# Fitting a minibinder to a SitI3 family protein

How does a small helical protein grip a surface where aromatic rings, charged side chains and exposed backbone sit close together? It must cover the greasy parts without stranding polar groups away from water. That is the problem posed by this site on a SitI3 family protein from Kitasatospora.

Target sequence: MTVAHQIHLATTETAEQVAARVGAAFERARLAEQPPALDELLSRGGARTARGTTVSVSAPEPTPFDVIDHEFGVPAKVRIWIEPDGDRPMAEQDDDIAALLAGLLEDTPADLVAVHNYETVWLIRRGGELVLHEDPALWPDHRLALIKGPYRRESHQL

Starting 64-residue binder: PTLLEEVLGYMSGEVIEEVVEKLREVVDLPDKYEAVHELSYVFARNGMMLSRSFVAENIREFAQ

Here is the predicted structure of the unmutated complex.
């Protein structure tokens, strides 16, 4: 079964500008041996972390069918698509993704939804209010330590 | 038009072929959860963030 995660940003920035922020987060969290190229992040194949997670950034065409927009009010002006390597430990790759999320939360004020495996809202920020899912499997203490600002714990599913 | 017809109207020929190919792989899987998940993923990859319940309700109609 395929595992993929999405980050939706209701931002005024372009996909290129968001990809630059993703690249900066890669560097700060040391997710790869070398900073990813911007065109690699913007490609469908994406940039790869040292642990094998691929990450790509796009500005999807709007549709009336966006369940994230309808349920949570965060339209995907820019989307970050994340595919872990199924042959490598998922917990370590989720640690990397949590570090990426923490960096994005610091760098952009935009409303943001991160969806774990198209099932679970990992985190959501709306109007500056950050909510993390209650499940300690998603937010063990070492991932919570990455989050700088105040947050609530509340669980949402798709 | 039906919601299904509206979804199909947003798909290019290439996306339609990708959806149909995935559907043929998954429609007869014994695990219906897995079938719905894999098809939802193909839609989402192509920019259509459909609810899982919509996909589940329509999976057999897509097979036609």
């Amino acid at each position: 079964m395929t595992v993929a995660h999405q980050i939706h940003l209701a931002t005024t920035e372009t996909a290129e500008q968001v990809a630059a922020r993703v690249g900066a987060a890669f560097e700060r969290a040391r997710l790869a041996e070398q900073p990813p190229a911007l065109d690699e992040l913007l490609s469908r194949g994406g940039a790869r972390t040292a642990r094998g997670t691929t990450v790509s950034v796009s500005a999807p065409e709007p549709t009336p069918f966006d369940v994230i927009d309808h349920e949570f009010g965060v339209p995907a002006k820019v989307r970050i698509w994340i595919e872990p390597d199924g042959d490598r430990p998922m917990a370590e790759q989720d640690d990397d993704i949590a570090a990426l999320l923490a960096g994005l939360l610091e760098d952009t004020p935009a409303d943001l939804v991160a969806v774990h495996n198209y099932e679970t809202v990992w985190l959501i920020r709306r109007g500056g209010e950050l909510v993390l899912h209650e499940d300690p499997a998603l937010w063990p203490d070492h991932r919570l330590a990455l989050i700088k600002g105040p947050y609530r714990r509340e669980s949402h599913q798709l | 038009p039906t919601l299904l017809e509206e979804v199909l109207g947003y798909m290019s020929g290439e996306v339609i072929e990708e959806v149909v190919e995935k559907l043929r792989e998954v429609v007869d899987l014994p695990d219906k959860y897995e079938a719905v998940h894999e098809l939802s993923y193909v839609f989402a990859r192509n920019g259509m963030m459909l609810s899982r319940s919509f996909v589940a309700e329509n999976i057999r109609e897509f097979a036609q």

Nobody has measured binding here; all structures and effects are computed predictions. Each round mutates the binder, starting from the best design so far and being judged against it. Only mutations described as kept carry forward.

## Helix 3, the following loop and the outer contacts

Q: Binder Arg45, in helix 3, lies against target Arg44 and Trp81, while loop residue Leu50 touches target Phe65. On a budget that covers only improvements, does p.Arg45Phe/p.Leu50Arg qualify?

A: It doesn't; predicted binding drops sharply. No reliable complex emerges, so contacts cannot explain the loss.

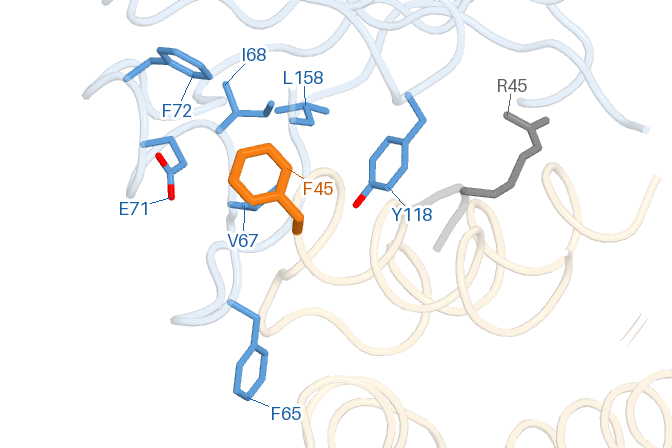
The p.Arg45Phe variant is overlaid on the earlier pose near target Phe65, Val67 and Tyr118, with the old side chain gray, the new one orange and target residues blue. Dashes in these pictures mark polar contacts in a single prediction; the description keeps to bonds found in a majority of the models.

Q: In helix 3, His37 touches target Met1 and Asn117 and hydrogen-bonds to the target's Thr2 backbone. Binder Ser40 meets target Tyr118. Could p.His37Met/p.Ser40Ala weaken the interaction?

A: Unlikely; it is predicted to strengthen it, and both mutations are kept. Met37 retains target Asn117, Ala40 retains Tyr118, and binder Tyr10 and Met49 gain hydrogen bonds to the target backbone. Alanine may suit the aromatic ring better than polar serine, though neither mutation is tested alone.

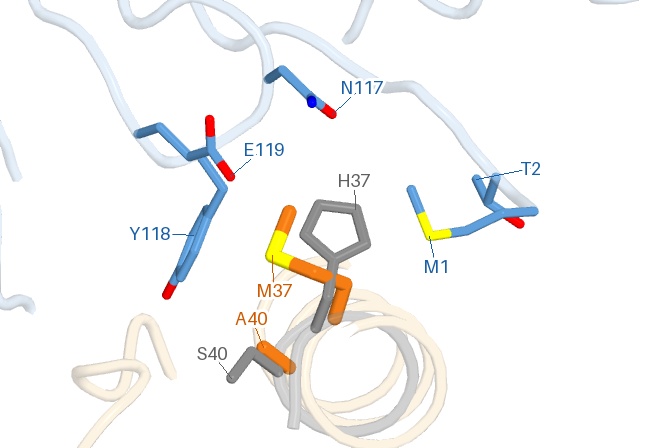
Mutations p.His37Met/p.Ser40Ala appear with target Met1, Asn117 and Tyr118.

Q: Val7 in helix 1 touches target Phe65, and Glu18 in helix 2 forms a salt bridge with target Arg44. Would p.Val7Ala/p.Glu18Gln compromise the binder's hold?

A: Yes, severely, the prediction says. Ala7 still reaches the ring, but Gln18 has no lasting partner. Both the smaller hydrophobic surface and the missing charge pair could contribute.

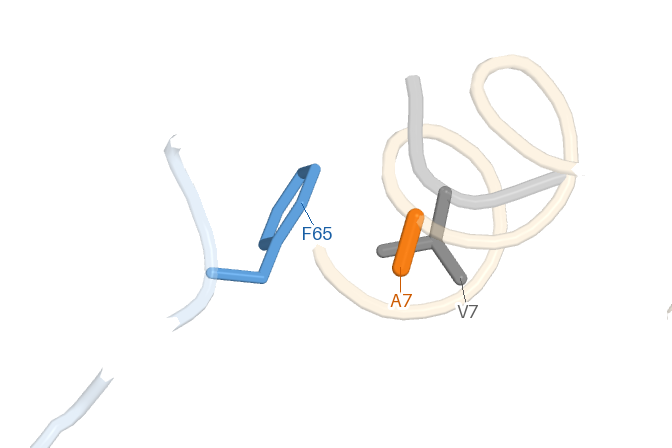
Mutation p.Val7Ala appears beside target Phe65.

Q: Binder Met37 rests on target Asn117. Arg52, in helix 4, touches target Tyr118, pairs with Glu119 and hydrogen-bonds to the Leu158 backbone. Does p.Met37Phe/p.Arg52Glu affect binding?

A: It seems to: modelled binding weakens greatly, with no dependable docking arrangement. Repulsion between Glu52 and target Glu119 is one possible cause.

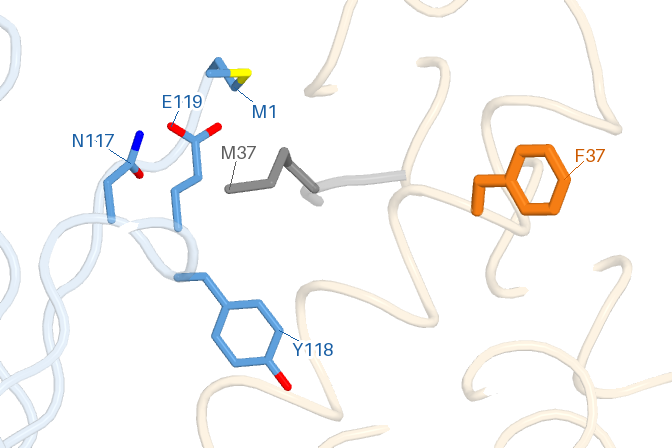
The p.Met37Phe variant is overlaid on the earlier pose near target Met1, Asn117 and Tyr118.

Q: Glu38 in helix 3 touches target Met1 and hydrogen-bonds to Thr2, while binder Leu50 covers target Phe65. Should p.Glu38Leu/p.Leu50Ile go into affinity maturation?

A: No; it is predicted to undermine binding. Leu38 touches target Thr2 but has no side-chain group for hydrogen bonding. Ile50 only grazes target Phe65, perhaps because it branches closer to the backbone.

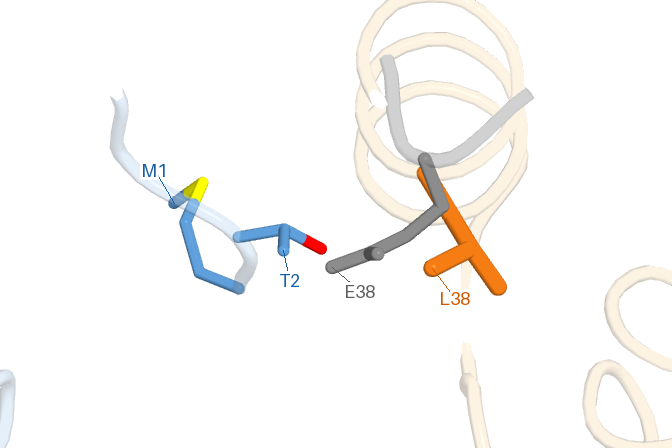
Mutation p.Glu38Leu appears with target Met1 and Thr2.

Q: Binder Leu50 and Arg52 together span target Phe65, Tyr118, Glu119 and Leu158. Does p.Leu50Ala/p.Arg52His earn a place among variants worth paying for?

A: It doesn't; computed binding falls steeply, and the binder's placement becomes uncertain. Shorter side chains may sacrifice both hydrophobic contact and the salt bridge.

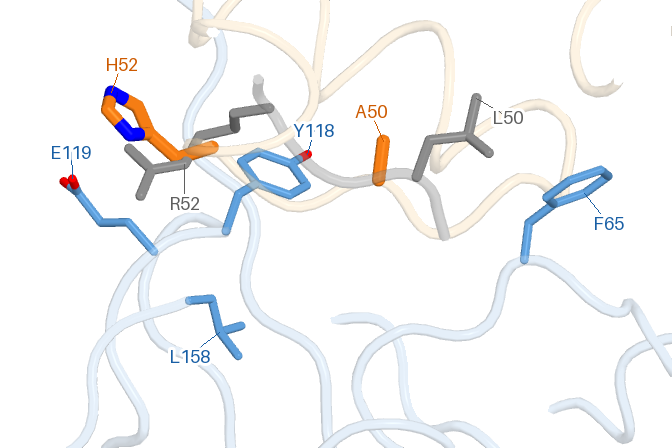
Mutations p.Leu50Ala/p.Arg52His appear with target Phe65, Tyr118, Glu119 and Leu158.

Q: In helix 3, Ala40 meets target Tyr118, and Tyr41 lies across target Thr2, Val3, Ala4, Trp81 and Tyr118. The binder's loop residue Ser51 grazes target Val67. Could p.Ala40Tyr/p.Tyr41Asn/p.Ser51Glu weaken the interaction?

A: Yes, a large loss is predicted, with no convincing bound structure. Crowding at position 40 or removal of the ring at 41 might be responsible, but the three effects cannot be separated.

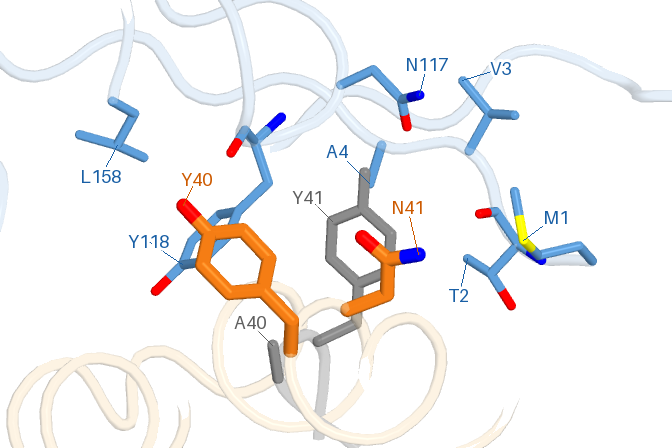
Mutations p.Ala40Tyr/p.Tyr41Asn are overlaid on the earlier pose near target Thr2, Ala4 and Tyr118.

## Helix 1 and the target's Phe65 loop

Q: Binder Tyr10 covers target Thr63, Pro64 and Phe65 and hydrogen-bonds to the Pro62 backbone. Binder Glu38 bonds to target Thr2. Would p.Tyr10Glu/p.Glu38Arg loosen the hold?

A: Yes, a looser hold is expected. Glu10 retains only target Phe65, and Arg38 scarcely reaches Thr2, suggesting a poorer fit at both spots.

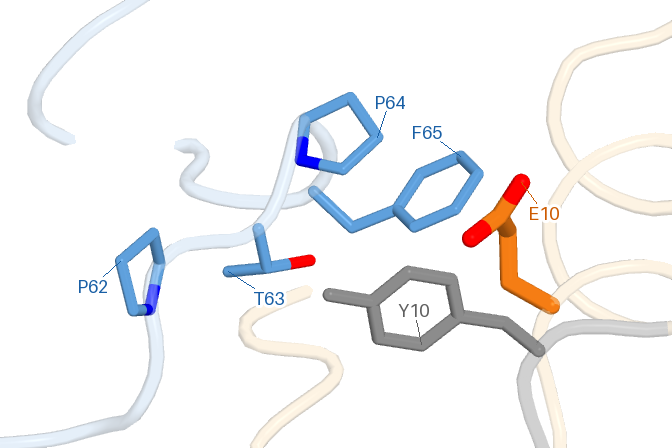
Mutation p.Tyr10Glu appears against target Pro62 through Phe65.

Q: With Tyr10 on that same loop and helix 3's Glu34 against target Met1, does p.Tyr10Asn/p.Glu34Gln change binding?

A: It seems to: predicted binding is much weaker. Asn10 touches only target Phe65, and Gln34 just brushes Met1. A small amide probably cannot cover the loop as a ring does.

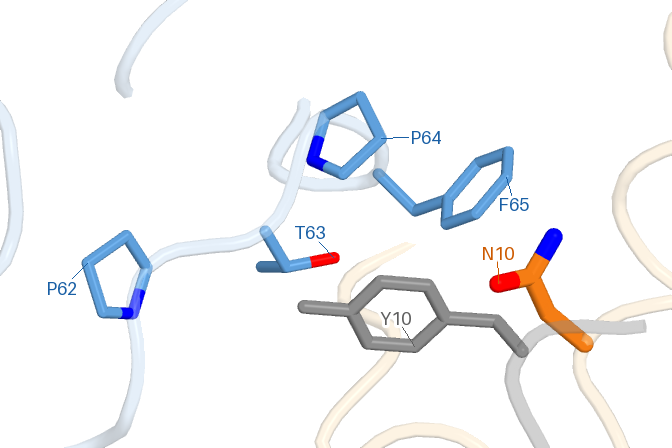
Mutation p.Tyr10Asn appears against target Pro62 through Phe65.

Q: Binder Tyr10 shares target Phe65 with the binder's loop residue Met48. Should p.Tyr10Glu/p.Met48Tyr advance?

A: No; modelled binding suffers badly. Both new residues touch target Phe65, but binder Leu50 loses it. A ring at 48 apparently cannot make up for the one removed at 10.

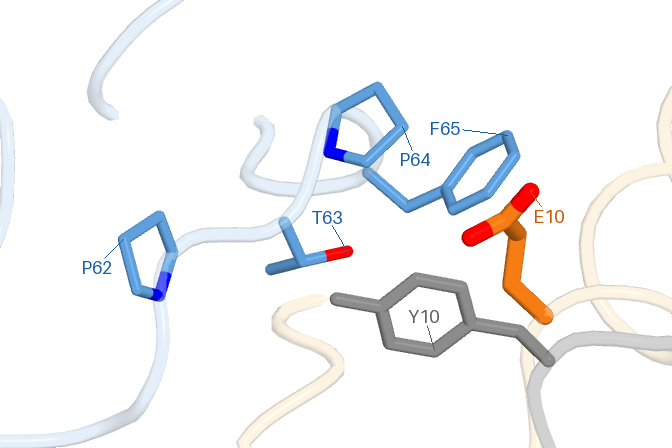
Mutation p.Tyr10Glu is shown with target Pro62, Thr63, Pro64 and Phe65.

## Around the target's Glu119 and Arg44

Q: Binder Ser51 skims target Val67, and binder Arg52 pairs with target Glu119. If only gains are worth funding, does p.Ser51Thr/p.Arg52Met qualify?

A: It doesn't; predicted binding goes down. Thr51 settles against target Val67 and Leu158, and Met52 touches Tyr118 and Glu119. The added packing may not repay the lost salt bridge and hydrogen bond.

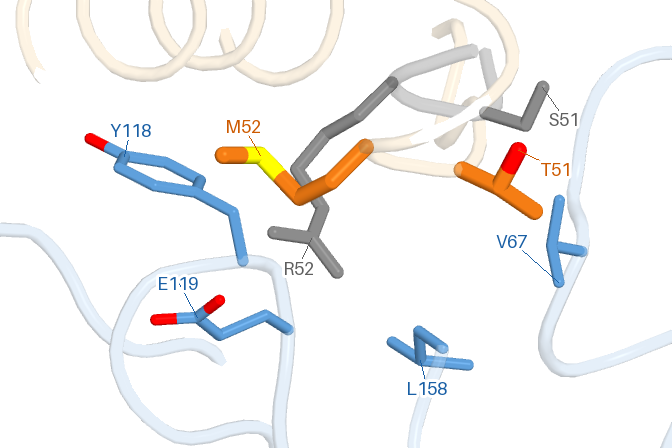
Mutations p.Ser51Thr/p.Arg52Met appear with target Val67, Tyr118, Glu119 and Leu158.

Q: Leu3 in helix 1 touches target Phe65, Tyr33 in helix 3 touches target Met1 and hydrogen-bonds to Glu119, and Glu57 in helix 4 has no regular partner. Could p.Leu3Arg/p.Tyr33Arg/p.Glu57Gln weaken the interaction?

A: Unlikely; stronger binding is predicted, and all three are kept. Arg33 forms a salt bridge with target Glu119, while Arg3 and Gln57 make no lasting contact. The bridge may help, as may the more positive charge all three bring toward an acidic target.

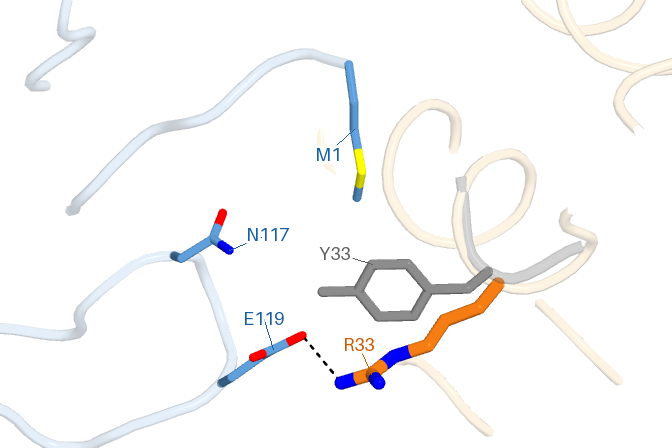
Mutation p.Tyr33Arg appears with target Met1, Asn117 and Glu119.

Q: Binder Arg45 rests on target Trp81, close to the like charge of target Arg44, and binder Arg52 still pairs with target Glu119. Would p.Arg45Lys/p.Arg52Glu compromise the hold?

A: Yes, according to the prediction. Lys45 gains a salt bridge with target Glu83, but Glu52 disengages and binder Met49 loses target Ile68 and Tyr118. The charge reversal plausibly outweighs the new pairing.

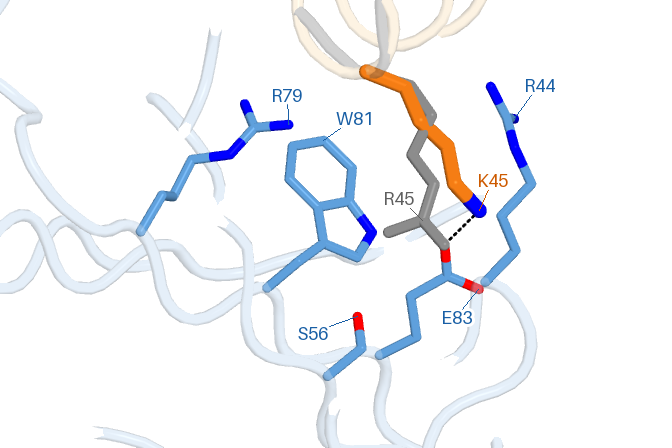
Mutation p.Arg45Lys appears with target Arg44, Arg79, Trp81 and Glu83.

Q: Asn46, ending helix 3, brushes target Arg44, and the backbone of binder Gly47 hydrogen-bonds to target Thr63. Does p.Asn46Trp/p.Gly47Ser affect binding?

A: It seems to: computed binding is far weaker, and no trustworthy complex forms. Glycine may permit a turn that serine resists, or tryptophan may be too bulky.

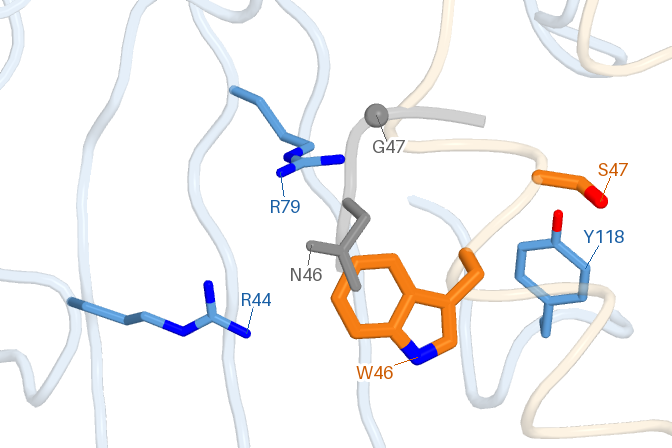
Mutations p.Asn46Trp/p.Gly47Ser are overlaid on the earlier pose near target Arg44, Arg79 and Tyr118.

Q: Binder Met48 lies on target Phe65, and binder Arg52 engages target Tyr118, Glu119 and Leu158. Does p.Met48Leu/p.Arg52Tyr belong in affinity maturation?

A: No; it is expected to cost a great deal of binding. Both replacements make only glancing contact, and binder Glu18 loses its salt bridge. Long, flexible side chains may reach these surfaces more easily.

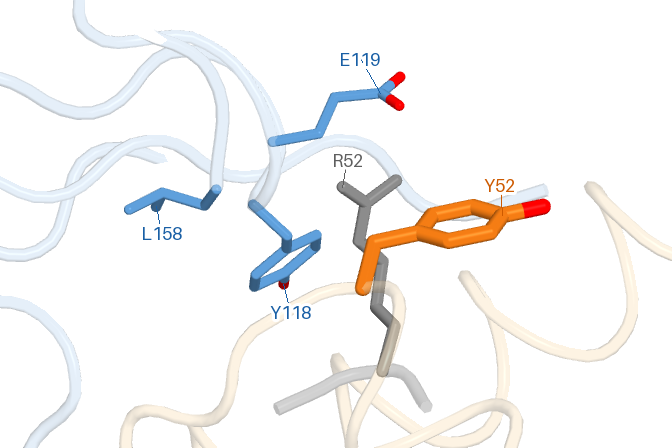
Mutation p.Arg52Tyr appears with target Tyr118, Glu119 and Leu158.

## The target's N-terminus and the Phe65–Val67 stretch

Q: Binder Met37 now touches target Met1, Tyr118 and Glu119, while Phe54 in helix 4 has no consistent target contact. Does p.Met37His/p.Phe54Leu make the cut when only improvements count?

A: It does; predicted binding rises, and both are kept. His37 regains its hydrogen bond to the target's Thr2 backbone, Leu54 reaches target Phe65, and binder Tyr41 bonds to target Glu83. Position 37 has now changed in both directions in improving rounds, hinting that the accompanying mutations matter more.

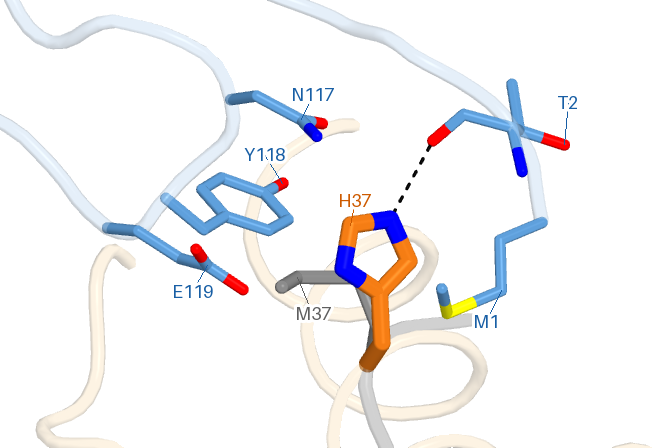
Mutation p.Met37His appears with target Met1, Thr2, Tyr118 and Glu119.

Q: The binder's loop residue Pro30 has no steady partner, and its Glu34 touches target Met1. Could p.Pro30Ser/p.Glu34Arg weaken the interaction?

A: Unlikely; predicted binding stays similar, and the pair is not kept. Ser30 remains unengaged and Arg34 still touches target Met1, suggesting that this contact needs no particular charge.

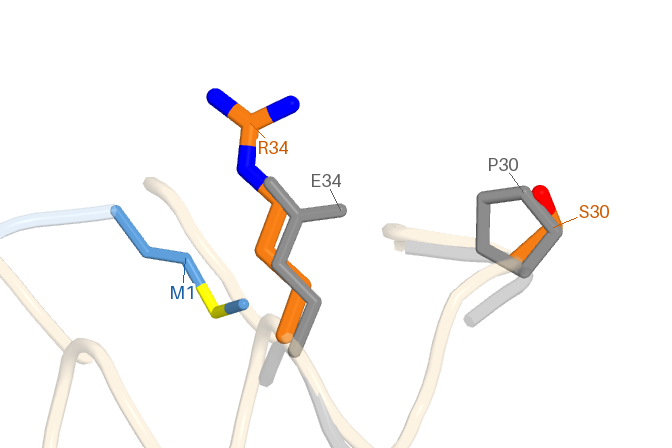
Mutations p.Pro30Ser/p.Glu34Arg appear with target Met1.

Q: Binder Val7 meets target Phe65, and binder Ser51 now rests on target Val67. Would p.Val7Ile/p.Ser51Trp compromise the hold?

A: Yes, the modelled hold weakens. Ile7 retains its contact, while Trp51 adds target His70 and a hydrogen bond to Glu71. Binder Tyr10 loses target Thr63, but the contacts do not clearly explain the decline.

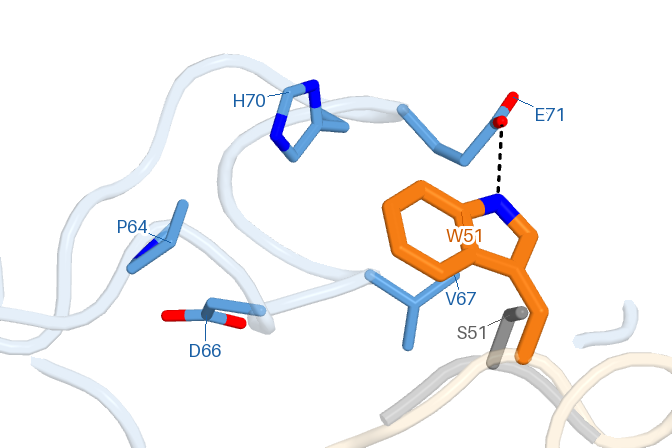
Mutation p.Ser51Trp appears with target Val67, His70 and Glu71.

## What this target wants

The best design overall comes from round 16 and carries p.Leu3Arg/p.Tyr33Arg/p.Ser40Ala/p.Phe54Leu/p.Glu57Gln. It has a confidently modelled interface and is predicted to bind far better than the start.

Final sequence: PTRLEEVLGYMSGEVIEEVVEKLREVVDLPDKREAVHELAYVFARNGMMLSRSLVAQNIREFAQ

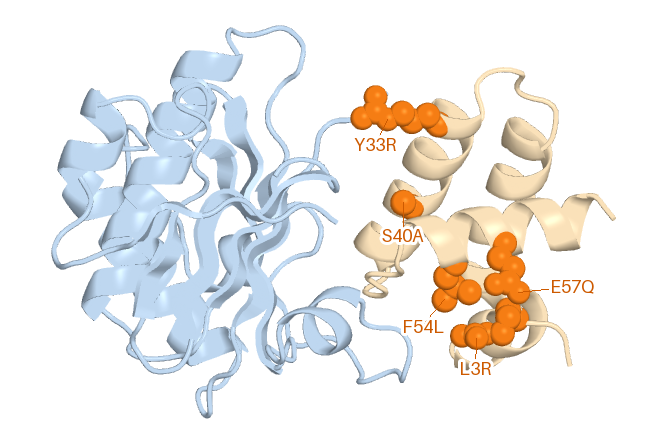
The whole final complex shows the target in pale blue, the binder in pale orange and side chains that differ from the start as orange spheres.

The predictions favor a hydrophobic collar around target Phe65, built from binder Val7, Tyr10, Met48, Leu50 and Leu54. Beside it, binder Met49 nestles among target Gln6, His8, Ile68, Val115 and Tyr118 and pairs backbones with Val67. Along helix 3, they favor small Ala40 and Ala44 against target Tyr118, aromatic Tyr41 and long Arg45 against target Trp81, and hydrogen-bonding His37 and Glu38 at the target's Thr2 backbone.

Arginine looks preferable at binder positions 33 and 52. Every round replacing Arg52 fares worse, although neither arginine's salt bridge to target Glu119 persists among the final contacts.

Because mutations always come in groups, these preferences are inferences. The predictions argue against smaller polar residues at binder positions 10 and 41, negative charge at 52, replacing Leu50, added bulk at 40 or 51, and disturbing the Asn46–Gly47 turn.